# A nanobody against a Flavobacteriaceae plasmid stabilization protein

A lysine on a loop, just past the end of a strand, marks one edge of the binding site on this plasmid stabilization protein from Flavobacteriaceae. From there the site runs across to a helical surface rich in hydrophobic side chains. All structures and binding outcomes here were predicted, with no experiments behind them.

Target sequence: MEVVWGKKAENSYFKELERINNYHSQKEVENFKKLVDQIIYNLKTSVLEGKVSQKTKFNSFVISKQTTLYFDVNKEKSRLELLLFWQNKEDPSKLIEFLKEFE

Starting nanobody, the first working design: QVQLVESGGGLVQPGGRLRLSCAASGFTDDDYVVQWYRQSPGTERELVAAIIIEDGSTDYGDSVKGRFTISRDNAKTTVYLEMNSLKPEDTATYYCSAIYLYQFYWGRGTQVTVSS

Predicted starting complex, target first:
Amino acid sequence: MEVVWGKKAENSYFKELERINNYHSQKEVENFKKLVDQIIYNLKTSVLEGKVSQKTKFNSFVISKQTTLYFDVNKEKSRLELLLFWQNKEDPSKLIEFLKEFE
Amino acid sequence: QVQLVESGGGLVQPGGRLRLSCAASGFTDDDYVVQWYRQSPGTERELVAAIIIEDGSTDYGDSVKGRFTISRDNAKTTVYLEMNSLKPEDTATYYCSAIYLYQFYWGRGTQVTVSS
Repeated sequence: MEVVWGKKAENSYFKELERINNYHSQKEVENFKKLVDQIIYNLKTSVLEGKVSQKTKFNSFVISKQTTLYFDVNKEKSRLELLLFWQNKEDPSKLIEFLKEFE
Repeated sequence: QVQLVESGGGLVQPGGRLRLSCAASGFTDDDYVVQWYRQSPGTERELVAAIIIEDGSTDYGDSVKGRFTISRDNAKTTVYLEMNSLKPEDTATYYCSAIYLYQFYWGRGTQVTVSS
């Protein structure tokens, strides 16, 4: 199972690291990195065990009050694609606009 | 010290129902996410449901959507998992988990067995 980071997922991940560092400290930044690694591992395993289906809409995982990970499953290509680390308090119309880009 | 203690597991027949409880303590505010995971022998943990404690927003795994309901009490100290229309494939150890300050915390688990 290949994990692919979309460009906007990479950019939003680094923006989230910056936000955490500004609001908290480097300790919380390292905790977030480890948390994301564990989430990705669990998602890969859940896909391999047939517990996550390929949907017509993107899948999500709530990481915190602040952040939700959006991802896509492509079983034909054996891929888990990370799409966006979304800021939950941002304008929902921006999320809708972003997700249309991947349709 | 964050503590999560599960209860309510047991033996139930197919089609039955159970309610699991997770007593949460040691948090200094309500800025955390509580989750239920389950694990059968020979598999990895599967996310079942999640709730954002502050606003009560919920999410569910595909295999339990429509049958299970996650909720919290008014004091935000106990999280529940109402399990309806139980099937043998729901047999697992159920774990309460929290994400707080970007770290996972885990309870010890409670056994649910669905068998005739």

Residues are numbered sequentially along each chain, without an antibody numbering scheme.

## Round 1: Y102K

The binder's Tyr102, in CDR3, hydrogen-bonded to target Arg19 and lay against Ile20, Glu28, Asn31, Phe32 and Leu35. With Y102K, predicted association deteriorated sharply. No reliable pose emerged, probably because a slender, charged lysine could not replace the ring's broad surface.

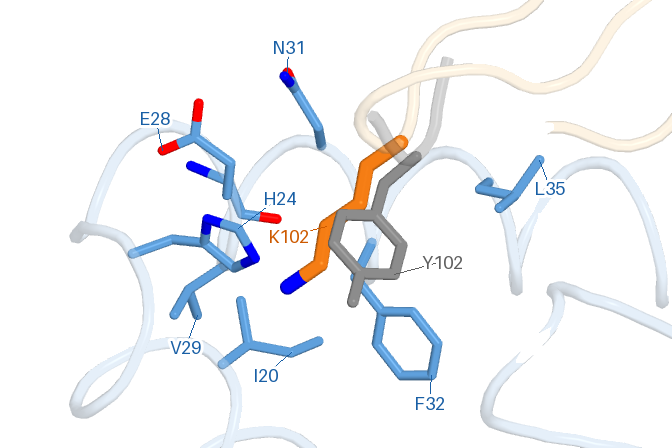
Y102K laid onto the earlier pose near Ile20, Phe32 and Leu35, with the old side chain gray, the new one orange and target residues blue. Throughout, dashed lines are the polar contacts of just the one model drawn; the discussion ignores those that don't recur across predictions.

## Round 2: L101I

The binder's neighboring Leu101 only grazed target Asn31. Much weaker binding was computed for L101I. The binder had no dependable placement, which so faint a contact does not explain; branching beside the backbone may have disturbed CDR3.

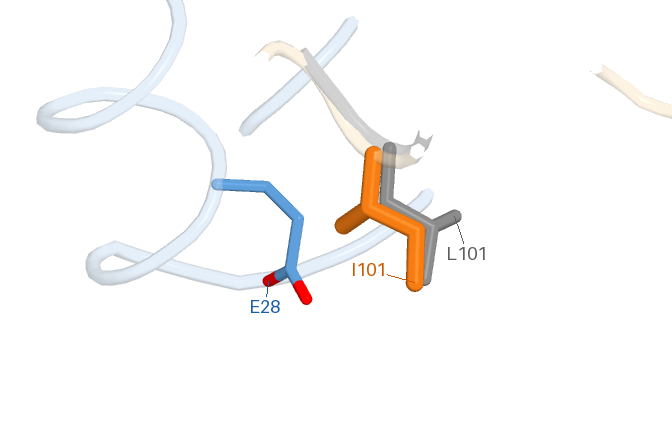
L101I near target Glu28.

## Round 3: F104L

Phe104, also in CDR3, rested on the target's helical Leu35, Gln38 and Ile39. With the binder carrying F104L, predicted affinity fell steeply. The pose became uncertain, suggesting that this patch needed a particular shape as well as hydrophobicity.

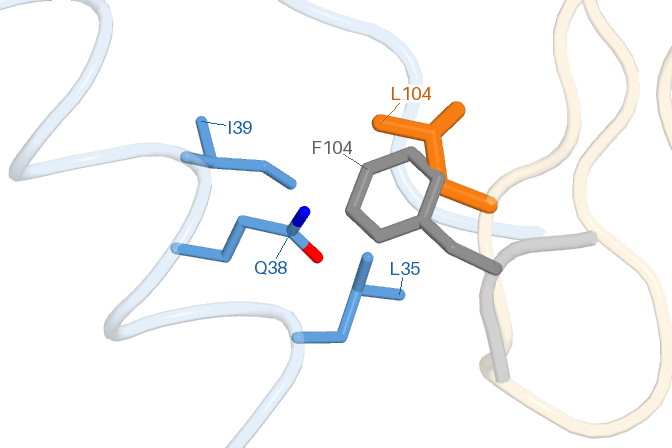
F104L beside target Leu35, Gln38 and Ile39.

## Round 4: V33M

Val33 in CDR1 sat against Val62 and Ser64 of the target's strand. The takeaway for V33M was a large loss of predicted binding. No convincing complex formed, perhaps because methionine was too long for the space.

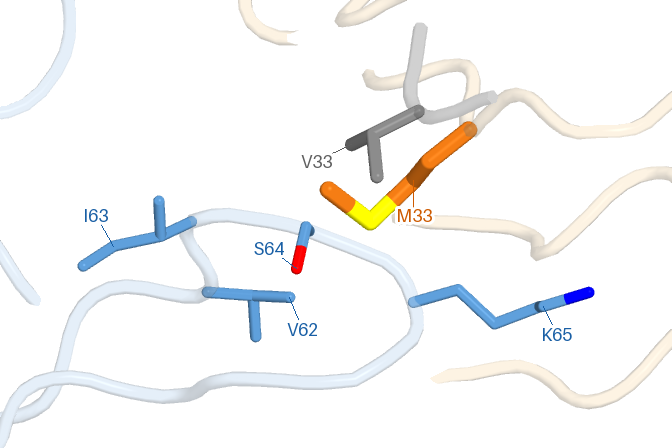
V33M beside target Val62 and Ser64.

## Round 5: E54D

Glu54 in CDR2 lay against target Lys65 and formed a salt bridge with it. In the modelled complex, E54D enhanced affinity, and it entered the working design. Aspartate kept both interactions, so the contacts do not explain the gain; a shorter side chain may have had less freedom to lose on binding.

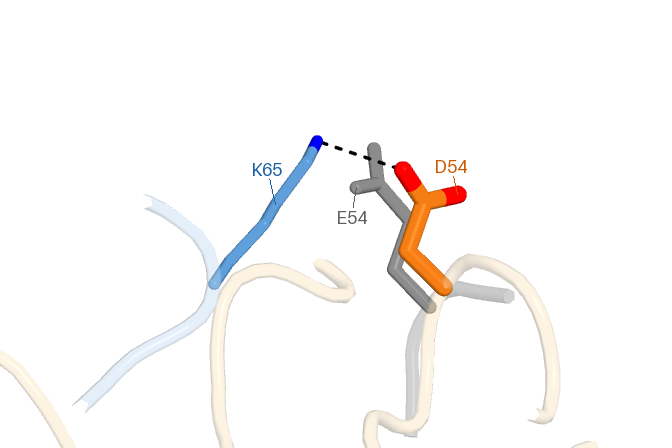
E54D beside target Lys65.

## Round 6: Y102I

The binder's Tyr102 still bonded to target Arg19 and touched Ile20, Glu28, Asn31 and Phe32. With Y102I, modelled association worsened greatly. No trustworthy pose was found. Isoleucine offered hydrophobicity, but presumably lacked the ring's reach and its hydroxyl.

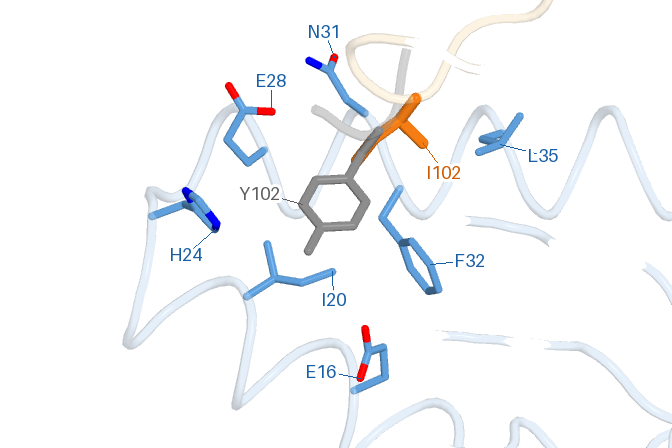
Y102I near target Ile20, Asn31 and Phe32.

## Round 7: D31Y

Asp31 in CDR1 touched target Lys65 and hydrogen-bonded to Gln66. The computation gave far weaker binding for D31Y. The binder could not be placed with confidence, possibly because the bulky ring fitted poorly beside this loop.

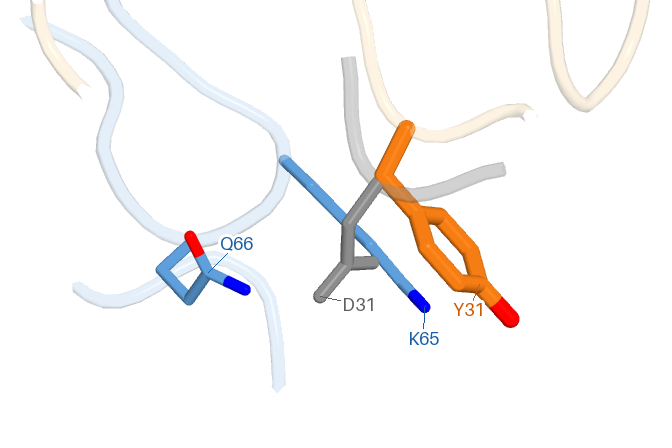
D31Y near target Lys65 and Gln66.

## Round 8: F104T

The binder's Phe104 covered target Leu35, Gln38 and Ile39. With F104T in place, expected affinity fell. Threonine merely brushed Leu35 and seemed too small for the patch. Elsewhere, binder Glu46 lost a salt bridge to target Lys51, and binder Asp62 lost a hydrogen bond to the Ser53 backbone.

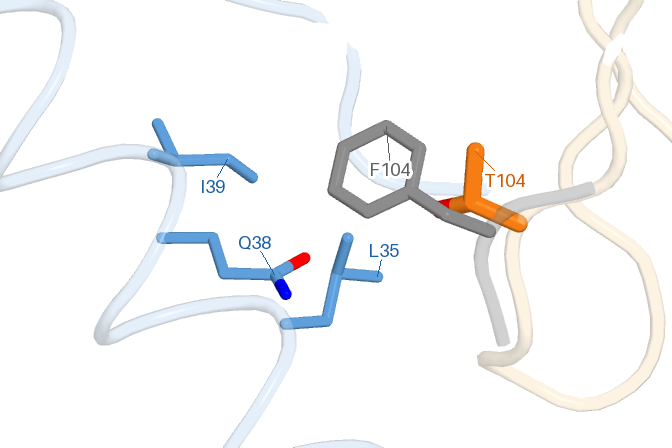
F104T beside target Leu35, Gln38 and Ile39.

## Round 9: V33Y

The binder's Val33 nestled against target Val62 and Ser64. For V33Y, the upshot was much poorer predicted binding. As with methionine, no clear pose emerged, pointing to limited room against the strand.

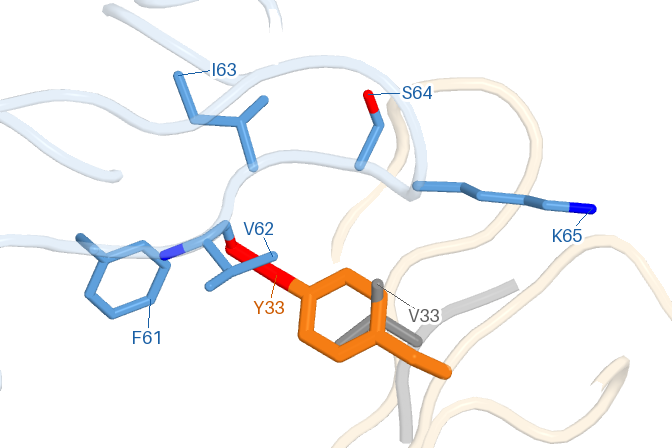
V33Y near target Val62, Ile63 and Ser64.

## Round 10: F104Y

This mutation added a hydroxyl to the binder ring lying on target Leu35, Gln38 and Ile39. F104Y strongly reduced modelled affinity. Tyrosine kept those contacts and hydrogen-bonded to Asn42, but the pose shifted. Binder Tyr37 and Ile99 gained contacts, while Val33, Ile52 and Asp59 lost theirs with target Val62, Lys65 and Ser60, respectively. Accommodating the hydroxyl apparently spoiled the fit along the strand.

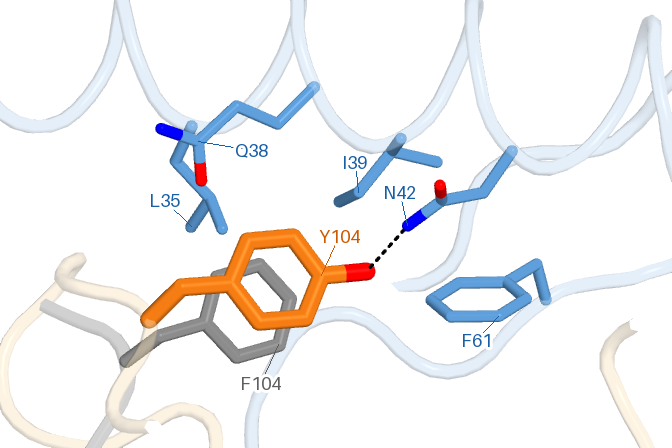
F104Y near target Leu35, Ile39 and Asn42.

## Round 11: Y102L

The binder's Tyr102 spanned target Arg19, Ile20, Glu28, Asn31 and Phe32. With Y102L, predicted association deteriorated severely. The placement was again unreliable, suggesting that an aliphatic side chain was insufficient wherever it branched.

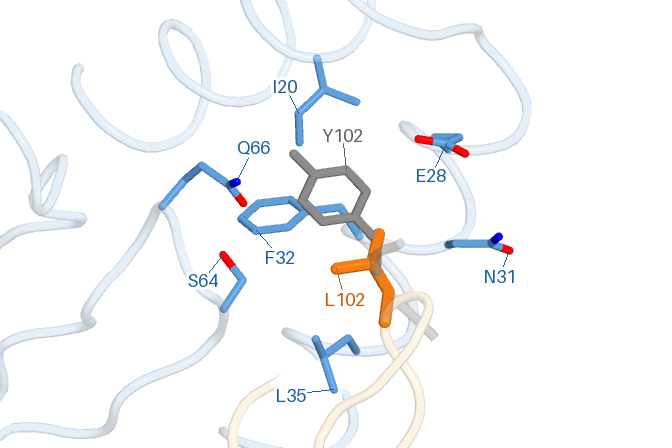
Y102L near target Ile20, Phe32 and Leu35.

## Round 12: V34A

Val34 in CDR1 made no steady target contact. Tighter binding was computed for V34A, which joined E54D in the working design. Alanine made no steady contact either, and binder Asp31 lost its interactions with target Lys65 and Gln66. The contacts leave the gain unexplained, though CDR1 may have settled differently around the smaller residue.

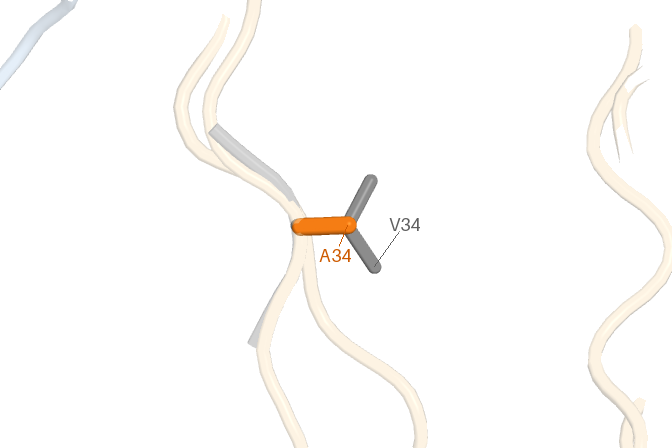
V34A, with no target residue close enough to be drawn.

## Round 13: D59E

Asp59 in CDR2 hydrogen-bonded to target Ser60. When the binder carried D59E, predicted affinity held about steady, and the working design kept aspartate. Glutamate retained that bond, touched Val62 and bonded to its backbone. The cost of drawing a charge out of water may have offset these additions.

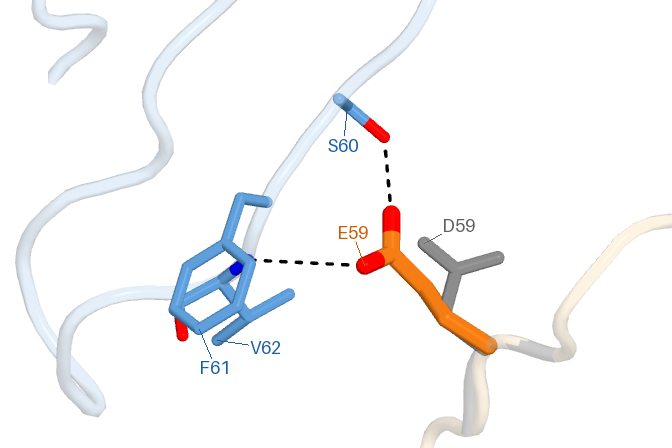
D59E beside target Ser60, Phe61 and Val62.

## Round 14: L101R

The binder's Leu101 made only glancing contact with target Asn31. The takeaway for L101R was poorer predicted binding. Arginine also just skimmed Asn31, so it added charge without finding a partner, but the contacts give no clear cause for the loss.

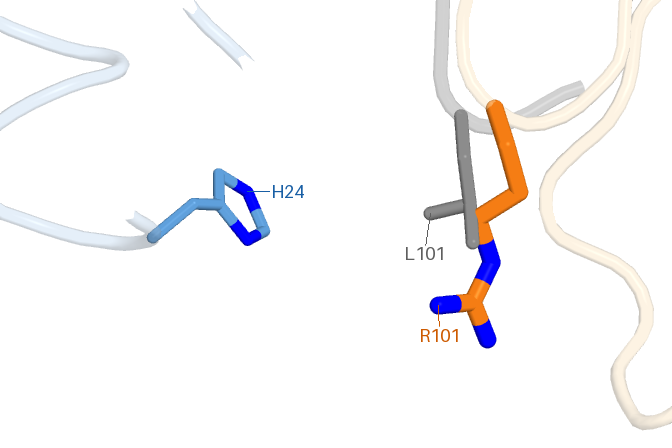
L101R near target His24.

## Round 15: D59Q

The binder's Asp59 reached the strand through its hydrogen bond to target Ser60. D59Q enhanced affinity in the modelled complex and was carried forward. Glutamine kept that bond, added hydrogen bonds to the backbone of Ser60 and Val62, and lay against Phe61 and Val62. Glutamate had similar reach, so the advantage probably came from the neutral amide, which can both donate and accept hydrogen bonds.

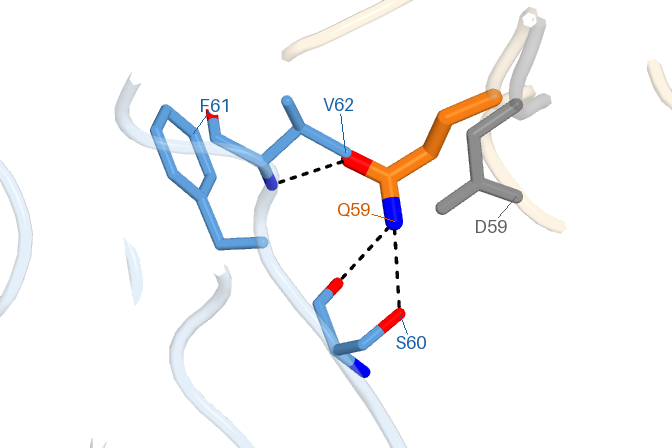
D59Q beside target Ser60, Phe61 and Val62.

## Round 16: Y102D

The binder's Tyr102 remained bonded to target Arg19, among Ile20, Glu28, Asn31 and Phe32. With Y102D, modelled association weakened drastically. No credible pose remained. Like the other replacements, aspartate lacked the aromatic surface, and its charge may also have repelled Glu28.

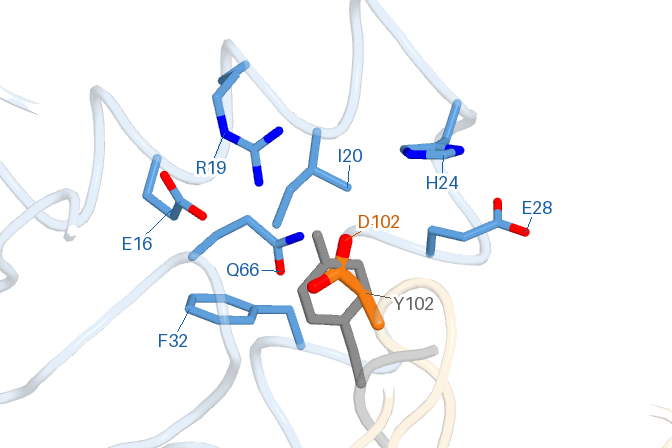
Y102D near target Arg19, Ile20, Glu28 and Phe32.

## Round 17: L101F

The binder's Leu101 now lightly brushed target His24 and Asn31. Essentially unaltered binding was computed for L101F, so leucine stayed. The ring settled against His24 and Glu28, binder Tyr102 reached His24, and binder Asp62 gained a salt bridge to target Lys55. Binder Arg45, however, lost a backbone hydrogen bond to target Asn42, and the gains and loss may have balanced.

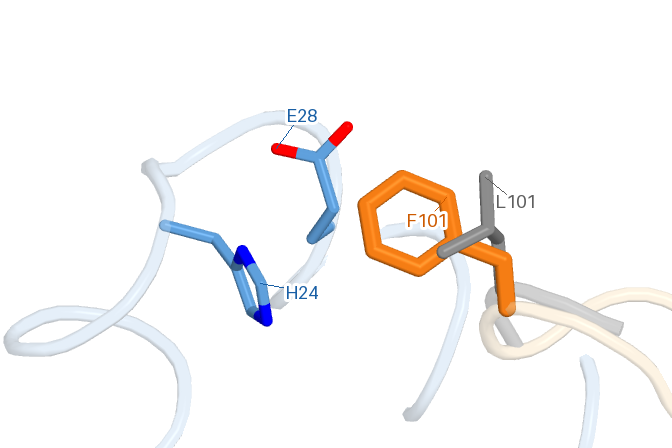
L101F beside target His24 and Glu28.

## Round 18: D54I

The binder's Asp54 touched target Lys65 and paired with its charge. With the binder carrying D54I, expected affinity dropped steeply. Isoleucine still touched the lysine but could form no salt bridge. Since both acidic residues had formed one, the negative charge was probably what mattered.

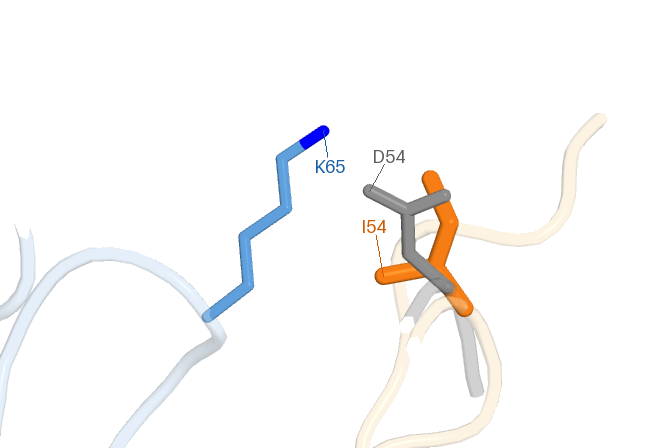
D54I beside target Lys65.

## Round 19: F104R

The binder's Phe104 lay across target Leu35, Gln38 and Ile39. F104R reduced modelled affinity. Of these, arginine kept only Leu35, while binder Ile99 and Gln103 lost contact with target Ile63 and Asn31. Salt bridges from binder Asp31 to Lys65 and Asp62 to Lys55 appeared, but apparently could not make up for the looser CDR3 fit.

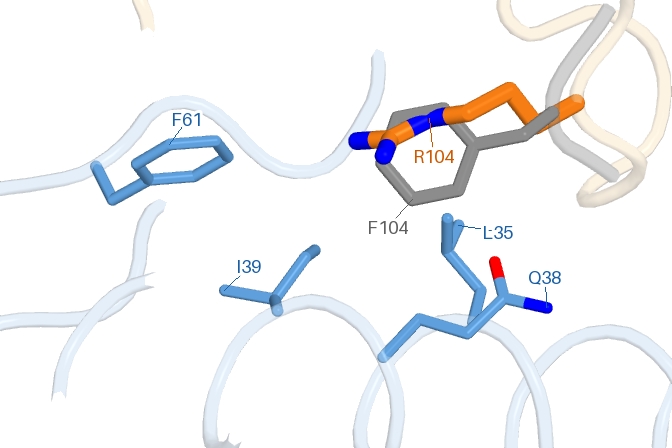
F104R near target Leu35, Gln38 and Ile39.

## The resulting design

The best design was V34A+E54D+D59Q, with a confidently modelled interface and far better predicted binding than the starting nanobody.

Final sequence: QVQLVESGGGLVQPGGRLRLSCAASGFTDDDYVAQWYRQSPGTERELVAAIIIDDGSTQYGDSVKGRFTISRDNAKTTVYLEMNSLKPEDTATYYCSAIYLYQFYWGRGTQVTVSS

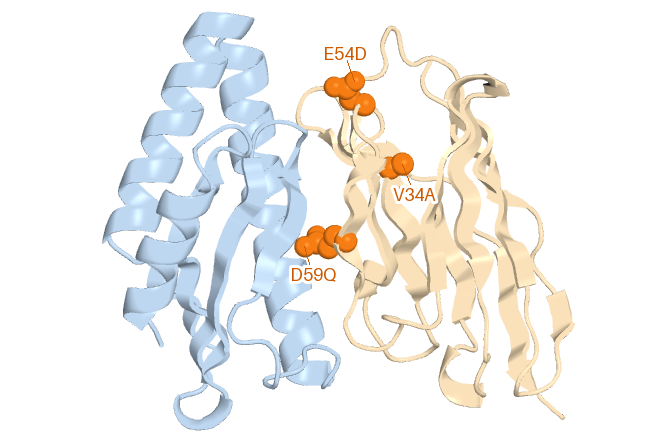
The final complex, with the target pale blue, the binder pale orange and the mutated side chains as orange spheres.

## What this target wants from a binder

On the target's helices, the predictions favor two aromatic binder residues: Tyr102, bonding to Arg19 while covering Ile20 and Phe32, and Phe104 on Leu35, Gln38 and Ile39. Every replacement tried lowered predicted binding, even the addition of a hydroxyl to Phe104.

Along the strand, they favor a compact Val33 and a neutral, hydrogen-bonding Gln59 that reaches the backbone of target Ser60 and Val62. Target Lys65 calls for an acid at binder position 54, preferably aspartate. Away from direct contact, alanine is favored over valine at binder position 34.

The predictions argue against larger residues at binder position 33, tyrosine at 31, an uncharged isoleucine at 54, and isoleucine or arginine at 101, where leucine and phenylalanine fared alike. Extra contacts did not reliably improve predicted binding, so each is best judged alongside what happens to the rest of the interface.